# Substitutions in a minibinder against a Pigmentibacter monooxygenase

The target is a Pigmentibacter protein annotated as an antibiotic biosynthesis monooxygenase. Its site combines an exposed strand edge, a neighboring helical stretch and nearby loops.

Target sequence: MKTLLTSFAALFISLNAFSVTPNQDLKKALIVTVKAKPGKGKQALDYLASANPLKVVENEKETKTWYFVKLNEETFYVFDTFTTEEGRNAHIAGDIPKAVNAKPDLFFPLEVKKVDVVMSAQPK

Starting binder, 66 residues: MKELVYETDDYRIYYEKLDNGIGVMYQSKDGDFYMLPVLDDDEDPEDYIDELRELVEEYEEYERRR

Predicted starting complex, target first:
């Protein structure tokens, strides 16, 4: 009696599961250089982690990706993408840059490059 | 739109009205842009020039010695 219910859902799921779609919503980005003051790299990273940046980014409506990467003990980069210039400006005025700028004893000024996303992909 | 508030031969400080605050940035002689602390909507960047210069000039000196 239960054989009629099992086939229907699998067909619709499998038809769409393997499509790769270019991410056209990511039009704007920042390339940010974060420099900790000499000897302050670990303190700077621990401080940023304590500001809960992943939760902050999750709540930003137009911030779509956010990568925080380490070059060495005192130099980090951020690459983040946005749907609009307005969303990028909102992030610049948001809680993550404010947290960094609240600690001039840990950080030098953030170098900020506003750039356009020319191509992007999310491979499966 | 960025507006100039301070300029020397070595760098410039600008501000820009944002949706929730006043964005402050500096431009180095090489043309690179750096963020300075965001000011509240009711603050005047001219009242903070000495503090902003101190942040810029500390970094500019660090970069010269690097």
């Amino acid at each position: 009696m239960k054989t009629l219910l099992t086939s229907f859902a699998a067909l619709f799921i499998s038809l769409n599961a393997f499509s790769v779609t270019p991410n056209q919503d990511l039009k704007k980005a920042l390339i940010v250089t974060v420099k900790a003051k000499p000897g302050k790299g670990k303190q700077a990273l621990d401080y940023l982690a304590s500001a809960n940046p992943l939760k902050v980014v999750e709540n930003e409506k137009e911030t779509k990706t956010w990568y925080f990467v380490k070059l060495n003990e005192e130099t980090f980069y951020v690459f983040d993408t946005f749907t609009t210039e307005e969303g990028r400006n909102a992030h610049i005025a948001g809680d993550i840059p404010k947290a960094v700028n609240a600690k001039p004893d840990l950080f030098f000024p953030l170098e900020v490059k506003k750039v356009d996303v020319v191509m992007s992909a999310q491979p499966k | 739109m960025k507006e100039l508030v301070y300029e020397t031969d070595d760098y410039r400080i600008y501000y820009e009205k944002l949706d929730n605050g006043i964005g402050v940035m500096y431009q180095s002689k090489d043309g690179d842009f750096y963020m300075l602390p965001v000011l509240d909507d009711d603050e005047d960047p001219e009242d903070y020039i000495d503090e902003l210069r101190e942040l810029v000039e500390e970094y500019e000196e660090y970069e010269r010695r690097r």

In the starting model, the binder's fourth strand paired with the target's strand at Leu110 and Val112, while the binder's helix lay near target Lys35, Lys37 and Phe108. All structures and binding changes here came from computer prediction, not laboratory measurement.

Each trial was compared with the working design, the best so far. Substituted residues always belong to the binder.

## Trial 1: glutamate 58 to aspartate, glutamate 63 to glutamine

This pair underperformed the starting design in silico. The shorter Asp58 kept the helix's salt bridge to target Lys37 but stopped packing on Phe108. Uncharged Gln63 gave up the salt bridge to target Lys35, and binder Tyr59 lost its hydrogen bond to that lysine. Any of these losses could have mattered.

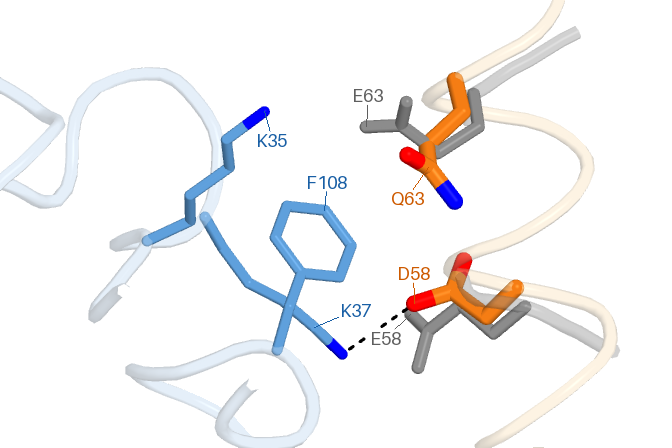
Glutamate 58 to aspartate and glutamate 63 to glutamine near Lys35, Lys37 and Phe108, with old side chains gray, new ones orange and target residues blue. Throughout, dashed lines are the polar contacts of just the one model drawn; the discussion ignores those that don't recur across predictions.

## Trial 2: asparagine 20 to glutamine, glutamate 58 to lysine

These substitutions were predicted to be strongly deleterious, leaving no reliable binding arrangement. Asn20, in a loop, had only grazed target Lys98. The charge reversal was the likelier culprit, since it would replace Glu58's attraction to target Lys37 with repulsion.

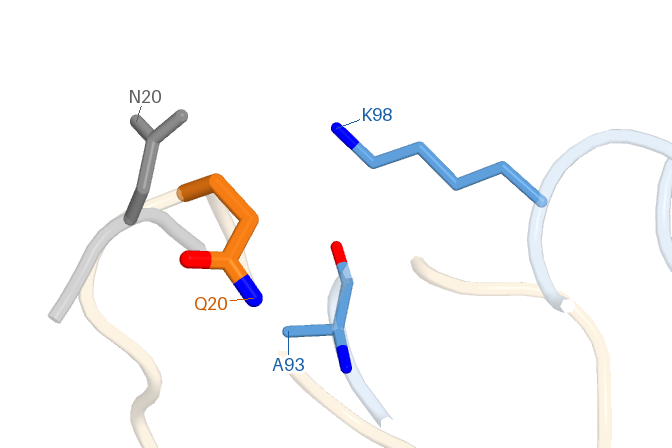
Asparagine 20 to glutamine, with target Ala93 and Lys98.

## Trial 3: tyrosine 34 to arginine, glutamate 63 to threonine

The variant underperformed badly in silico and could not be placed with confidence. Tyr34, on the pairing strand, had covered target Pro109, Leu110 and Glu111, a surface that flexible arginine may fit less well than a flat ring. Threonine also removed the charge that paired with target Lys35.

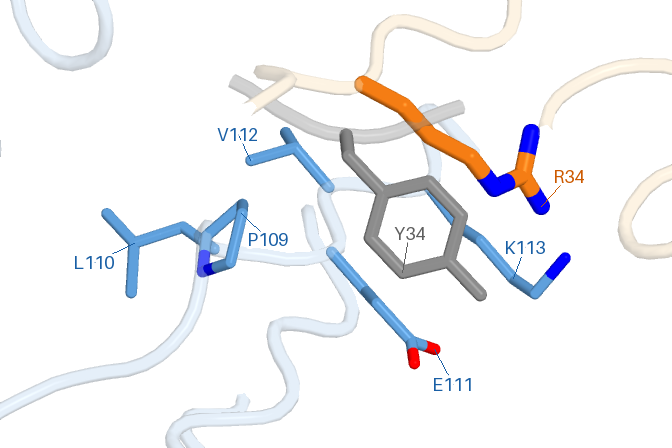
Tyrosine 34 to arginine beside target Pro109 through Lys113.

## Trial 4: asparagine 20 to glutamine, leucine 36 to tyrosine

The predicted effect was strongly deleterious. Leu36 had rested on target Pro109, whereas the bulkier tyrosine merely brushed Asn101. Binder Tyr26 and Tyr34 lost packing on target Pro109 and Leu110, respectively. New contacts, including Gln20 against target Ala93 and a salt bridge from binder Glu16 to Lys114, apparently could not compensate.

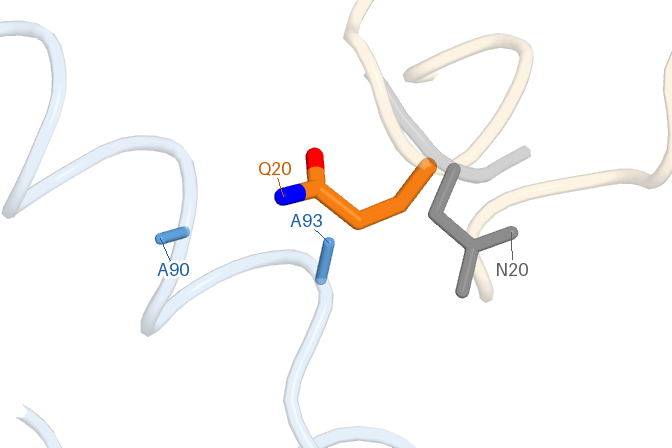
Asparagine 20 to glutamine near target Ala90 and Ala93.

## Trial 5: phenylalanine 33 to tyrosine, proline 37 to arginine

This combination was predicted to be neutral and was not kept. Position 33 retained its hydrogen bond to target Val112, which used only backbone atoms. Arg37 touched target Asn101 more lightly than proline had. Binder Met35 lost much of its packing while Leu18 and Val38 gained some on the target's helical stretch, perhaps an even trade.

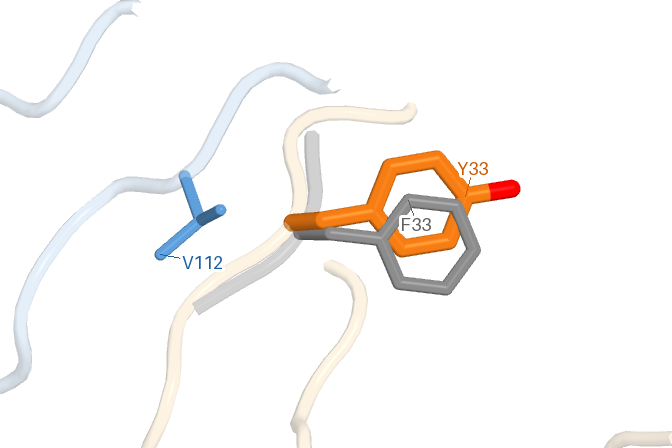
Phenylalanine 33 to tyrosine beside target Val112.

## Trial 6: tyrosine 59 to leucine, glutamate 63 to glutamine

In silico, this pair underperformed by a wide margin, with no dependable model of the complex. Both original helix residues had made polar contacts with target Lys35, and Tyr59 had also lain against Phe108 and Pro109. Losing the ring and the charge together may have loosened the helix's hold.

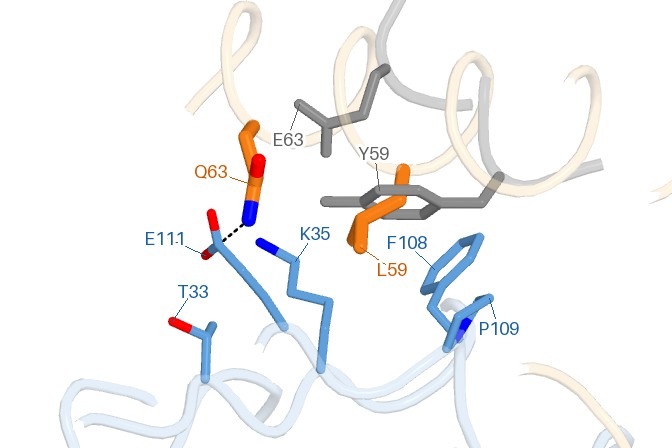
Tyrosine 59 to leucine and glutamate 63 to glutamine near target Lys35, Phe108 and Pro109.

## Trial 7: tyrosine 34 to glutamate, tyrosine 59 to phenylalanine

These substitutions were predicted to be highly deleterious, and the binder's placement became uncertain. Phe59 preserved a ring but lacked the hydroxyl that had reached target Lys35. Glu34 was the harsher change chemically, removing the ring over target Pro109 and potentially putting a negative charge beside Glu111.

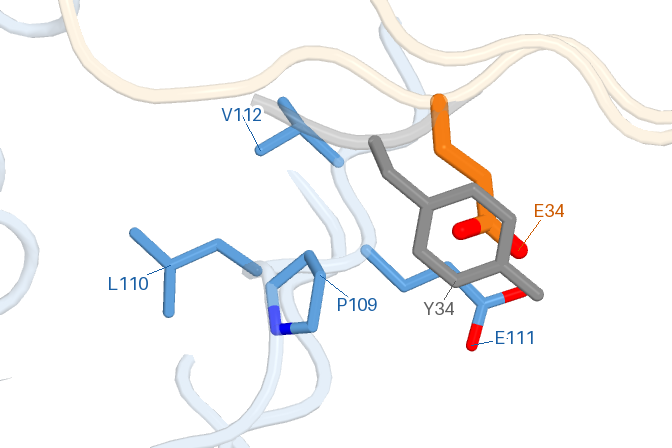
Tyrosine 34 to glutamate beside target Pro109 through Val112.

## Trial 8: leucine 36 to serine

This single substitution underperformed severely in silico, yielding no trustworthy complex. Leucine had packed against the nonpolar ring of target Pro109, which small, polar serine would cover poorly. With nothing else changed, the result showed that position 36 mattered, whether through that contact or by supporting the binder's own fold.

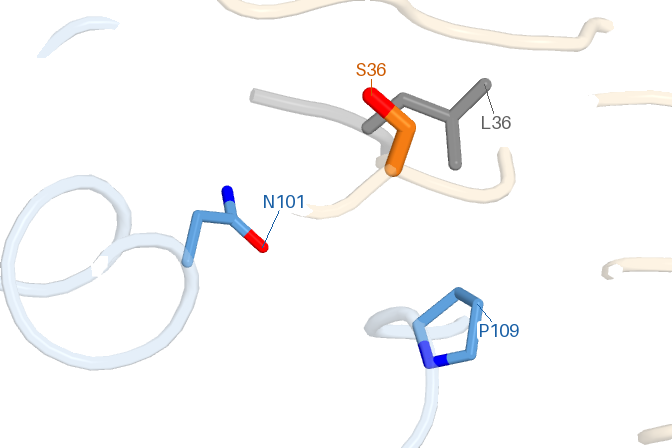
Leucine 36 to serine near target Asn101 and Pro109.

## Trial 9: methionine 35 to leucine, proline 37 to glutamine

This pair outperformed the starting sequence in silico and became the working design. Leu35 kept the backbone hydrogen bond to target Leu110 and the packing on Ile92, though it lacked methionine's wider reach to Pro97 and Val112. Gln37 only skimmed target Asn101, where proline had packed.

Elsewhere, binder Tyr26 left target Pro109, but Leu18 gained Asn89 and Ile92, and Glu16 formed a salt bridge with Lys114. The binder may have settled better against the target's helix, although neither substitution could be credited alone.

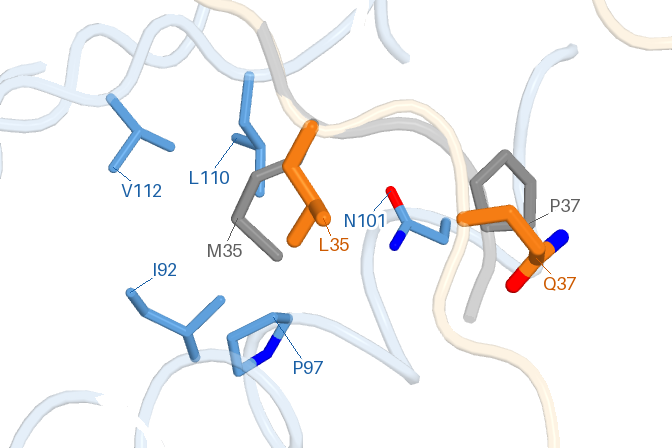
Methionine 35 to leucine and proline 37 to glutamine near target Ile92, Pro97, Asn101, Leu110 and Val112.

## Trial 10: tyrosine 34 to leucine, glutamine 37 to serine

The prediction was strongly deleterious, with no convincing docked structure. Gln37 had little contact with target Asn101 to lose, so suspicion fell on position 34. Leucine is hydrophobic but lacks the broad face that tyrosine had laid across target Pro109 through Glu111.

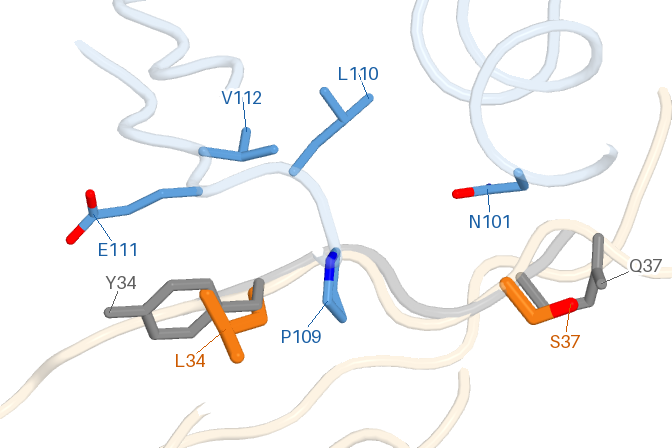
Tyrosine 34 to leucine and glutamine 37 to serine near target Asn101 and Pro109 through Val112.

## Trial 11: leucine 36 to valine, glutamate 58 to leucine

The variant greatly underperformed the working design in silico, and its position on the target was unresolved. The shorter valine may have fallen short of target Pro109, while leucine at 58 could not form the salt bridge to Lys37. Their separate costs remained unknown.

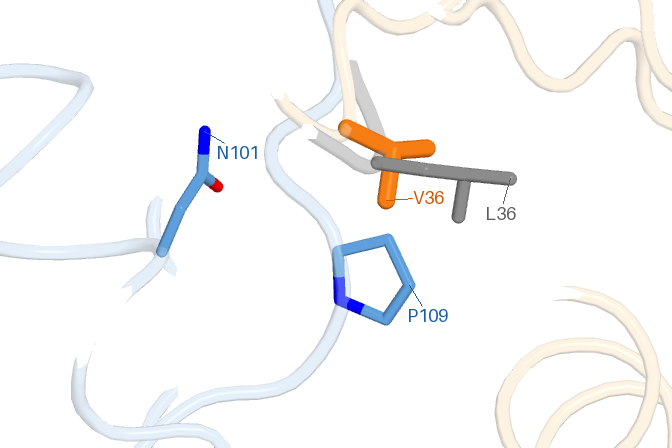
Leucine 36 to valine near target Asn101 and Pro109, with the variant laid onto the earlier design's pose.

## Trial 12: phenylalanine 33 to aspartate, tyrosine 59 to histidine

These substitutions were predicted to be beneficial, and both were carried forward. Asp33 kept the backbone hydrogen bond to target Val112. His59 lost tyrosine's hydrogen bond to target Lys35 but still packed on Phe108 and Pro109, while binder Tyr62 gained contact with Lys35. That hydrogen bond therefore seemed dispensable, though the contacts did not clearly explain the gain.

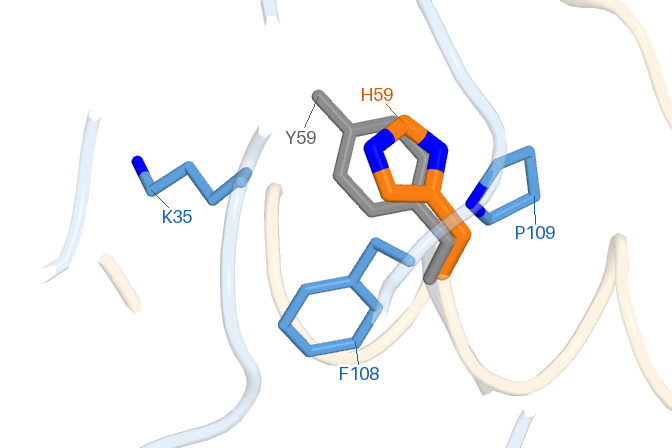
Tyrosine 59 to histidine among target Lys35, Phe108 and Pro109.

## Trial 13: tyrosine 34 to phenylalanine

This substitution was predicted to be neutral, so tyrosine stayed. Phenylalanine covered the same target residues, Pro109, Leu110 and Glu111, although binder Tyr62 slipped off target Lys35. Set beside the earlier variants at 34, this suggested that the ring mattered and its hydroxyl added little.

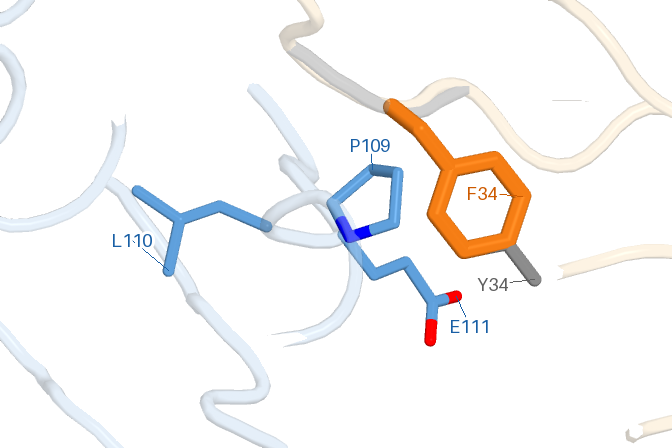
Tyrosine 34 to phenylalanine against target Pro109, Leu110 and Glu111.

## Trial 14: glutamate 16 to alanine, leucine 35 to alanine

The double substitution underperformed heavily in silico. Ala16, on the second strand, lost the salt bridge to target Lys114. Ala35 kept its backbone hydrogen bond but no longer packed on target Ile92 or Leu110, and binder Leu18 also left Ile92. Strand pairing was apparently insufficient without these side chains, despite new contacts with target Pro104 and Pro109.

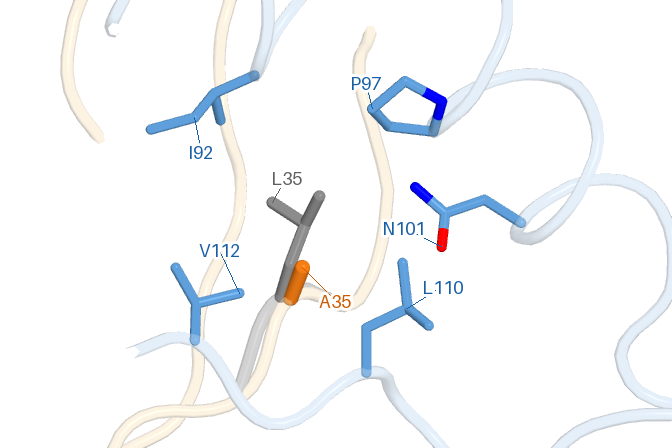
Leucine 35 to alanine near target Ile92, Pro97, Leu110 and Val112.

## Trial 15: methionine 25 to leucine, tyrosine 62 to glutamate

This pair was predicted to be deleterious. Position 25, on the third strand, lost only a glancing contact with target Val112. Glu62 still touched target Phe108 but gave up tyrosine's packing on Lys35 and formed no salt bridge in return. A nearby lysine was seemingly not enough to make an acid suit this spot.

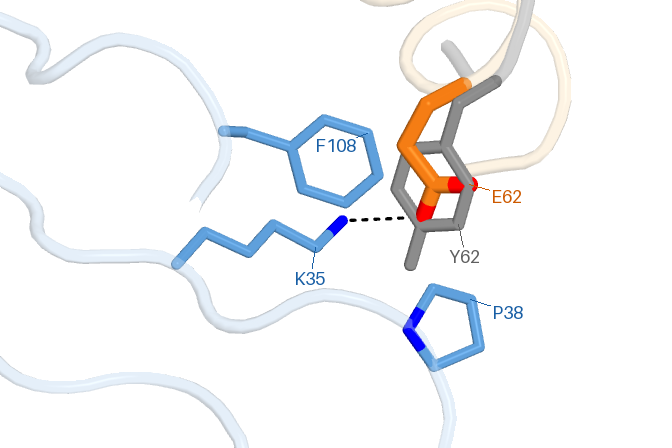
Tyrosine 62 to glutamate near target Lys35, Pro38 and Phe108.

## Trial 16: leucine 18 to isoleucine, tyrosine 34 to valine

In silico, the variant underperformed sharply and found no well-defined binding mode. Leu18, on the second strand, had nestled against target Asn89, Ile92 and Ala93, a fit that isoleucine's different branching might disturb. Valine also removed the ring at 34, which alone could plausibly explain the result.

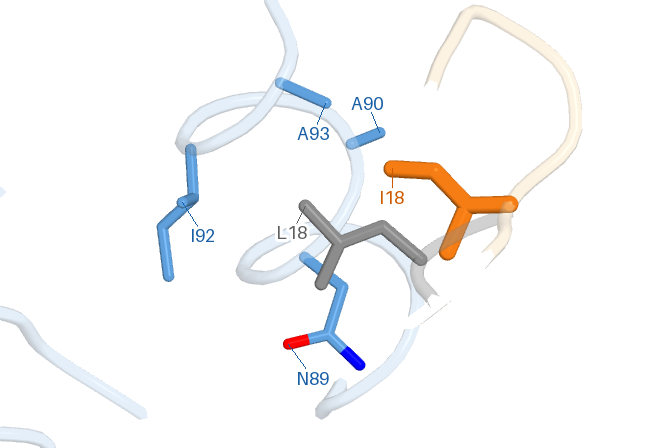
Leucine 18 to isoleucine near target Asn89, Ala90, Ile92 and Ala93.

## Trial 17: glycine 21 to lysine

This substitution outperformed the working design in silico and was adopted. Glycine, on the third strand, had made no consistent target contact, whereas lysine packed on Ala93. Binder Leu18 released Ala93, and Val38 left target Lys98. No new salt bridge appeared, so the benefit may have come from lysine's hydrocarbon stem or from a less flexible backbone.

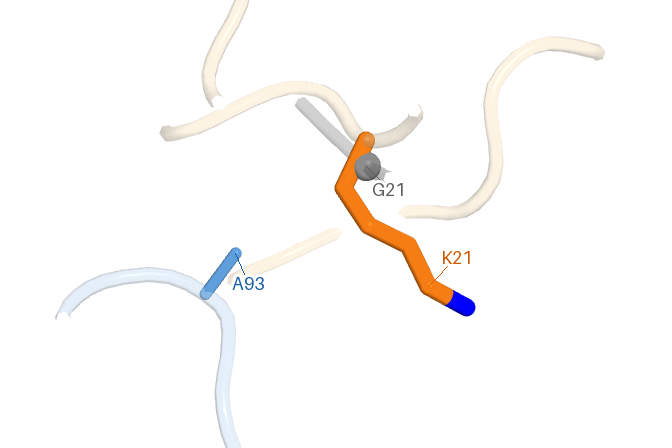
Glycine 21 to lysine beside target Ala93.

## Trial 18: leucine 18 to glutamate, glutamate 58 to asparagine

The pair was predicted to be strongly deleterious. Glu18 kept contact with target Asn89 but left hydrophobic Ile92 for Ala90 and Glu86, a potentially repulsive neighbor. Asn58 lost the salt bridge to target Lys37. Extra packing by binder Met25 and Leu35 evidently did not offset these changes.

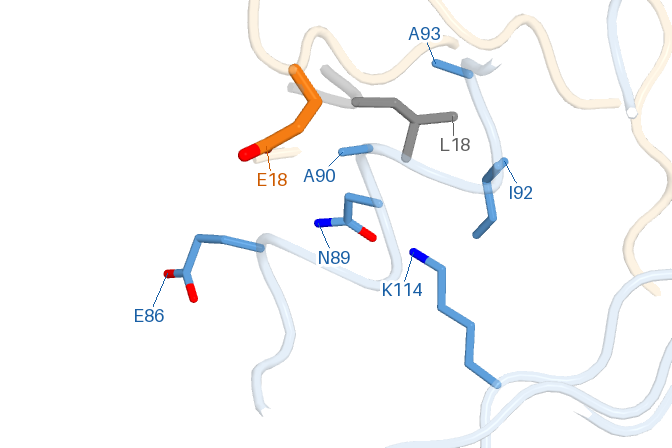
Leucine 18 to glutamate near target Glu86, Asn89, Ala90 and Ile92.

## Trial 19: leucine 35 to methionine, glutamate 63 to alanine

This variant underperformed in silico and was dropped. Met35 retained the packing on target Ile92 and the backbone bond to Leu110, and also reached Asn101. Ala63 lost what had become a faint contact with target Lys35. The contacts offered no clear explanation for the decline.

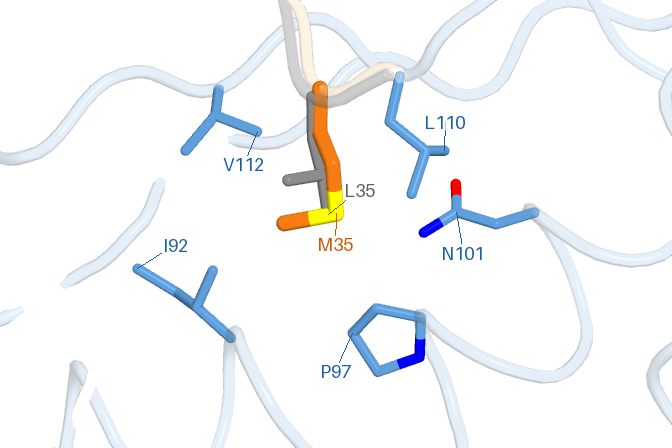
Leucine 35 to methionine near target Ile92, Pro97, Asn101 and Leu110.

## The final design and what the target wants

The best design came from trial 17. It carried Lys21, Asp33, Leu35, Gln37 and His59, far outperformed the start in silico, and had a confidently predicted interface.

Final sequence: MKELVYETDDYRIYYEKLDNKIGVMYQSKDGDDYLLQVLDDDEDPEDYIDELRELVEEHEEYERRR

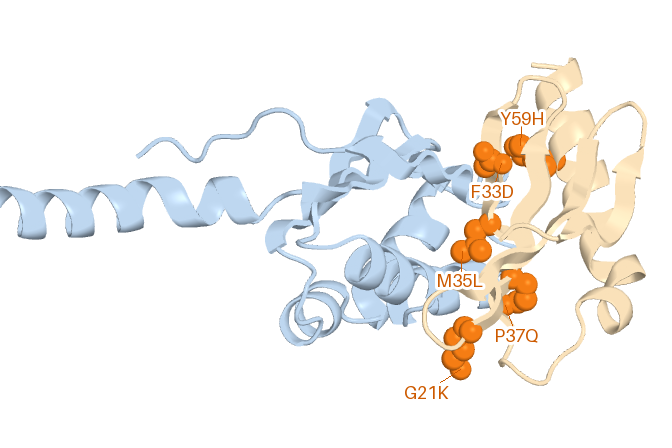
The final complex, with the target pale blue, the binder pale orange and the side chains that differ from the start as orange spheres.

The predictions favored a binder strand paired with target Leu110 and Val112 through the backbone of positions 35 and 33, with varied side chains tolerated at 33. Along that strand they favored tyrosine or phenylalanine at 34 and leucine at 36, both covering target Pro109. Against the target's helix, they favored leucines at binder positions 18 and 35 on Ile92, and lysine at 21 on Ala93.

On the binder's helix, the favored arrangement placed rings at 59 and 62 against target Phe108. At the interface's edges, binder Glu58 and Glu16 paired with target Lys37 and Lys114.

The predictions disfavored losing the ring at 34, shrinking 35 to alanine, replacing Leu36 or Glu58, and putting glutamate at 18 or 62. Most of these warnings came from paired substitutions, so the most direct evidence concerned Leu36, Lys21 and the dispensable hydroxyl of Tyr34.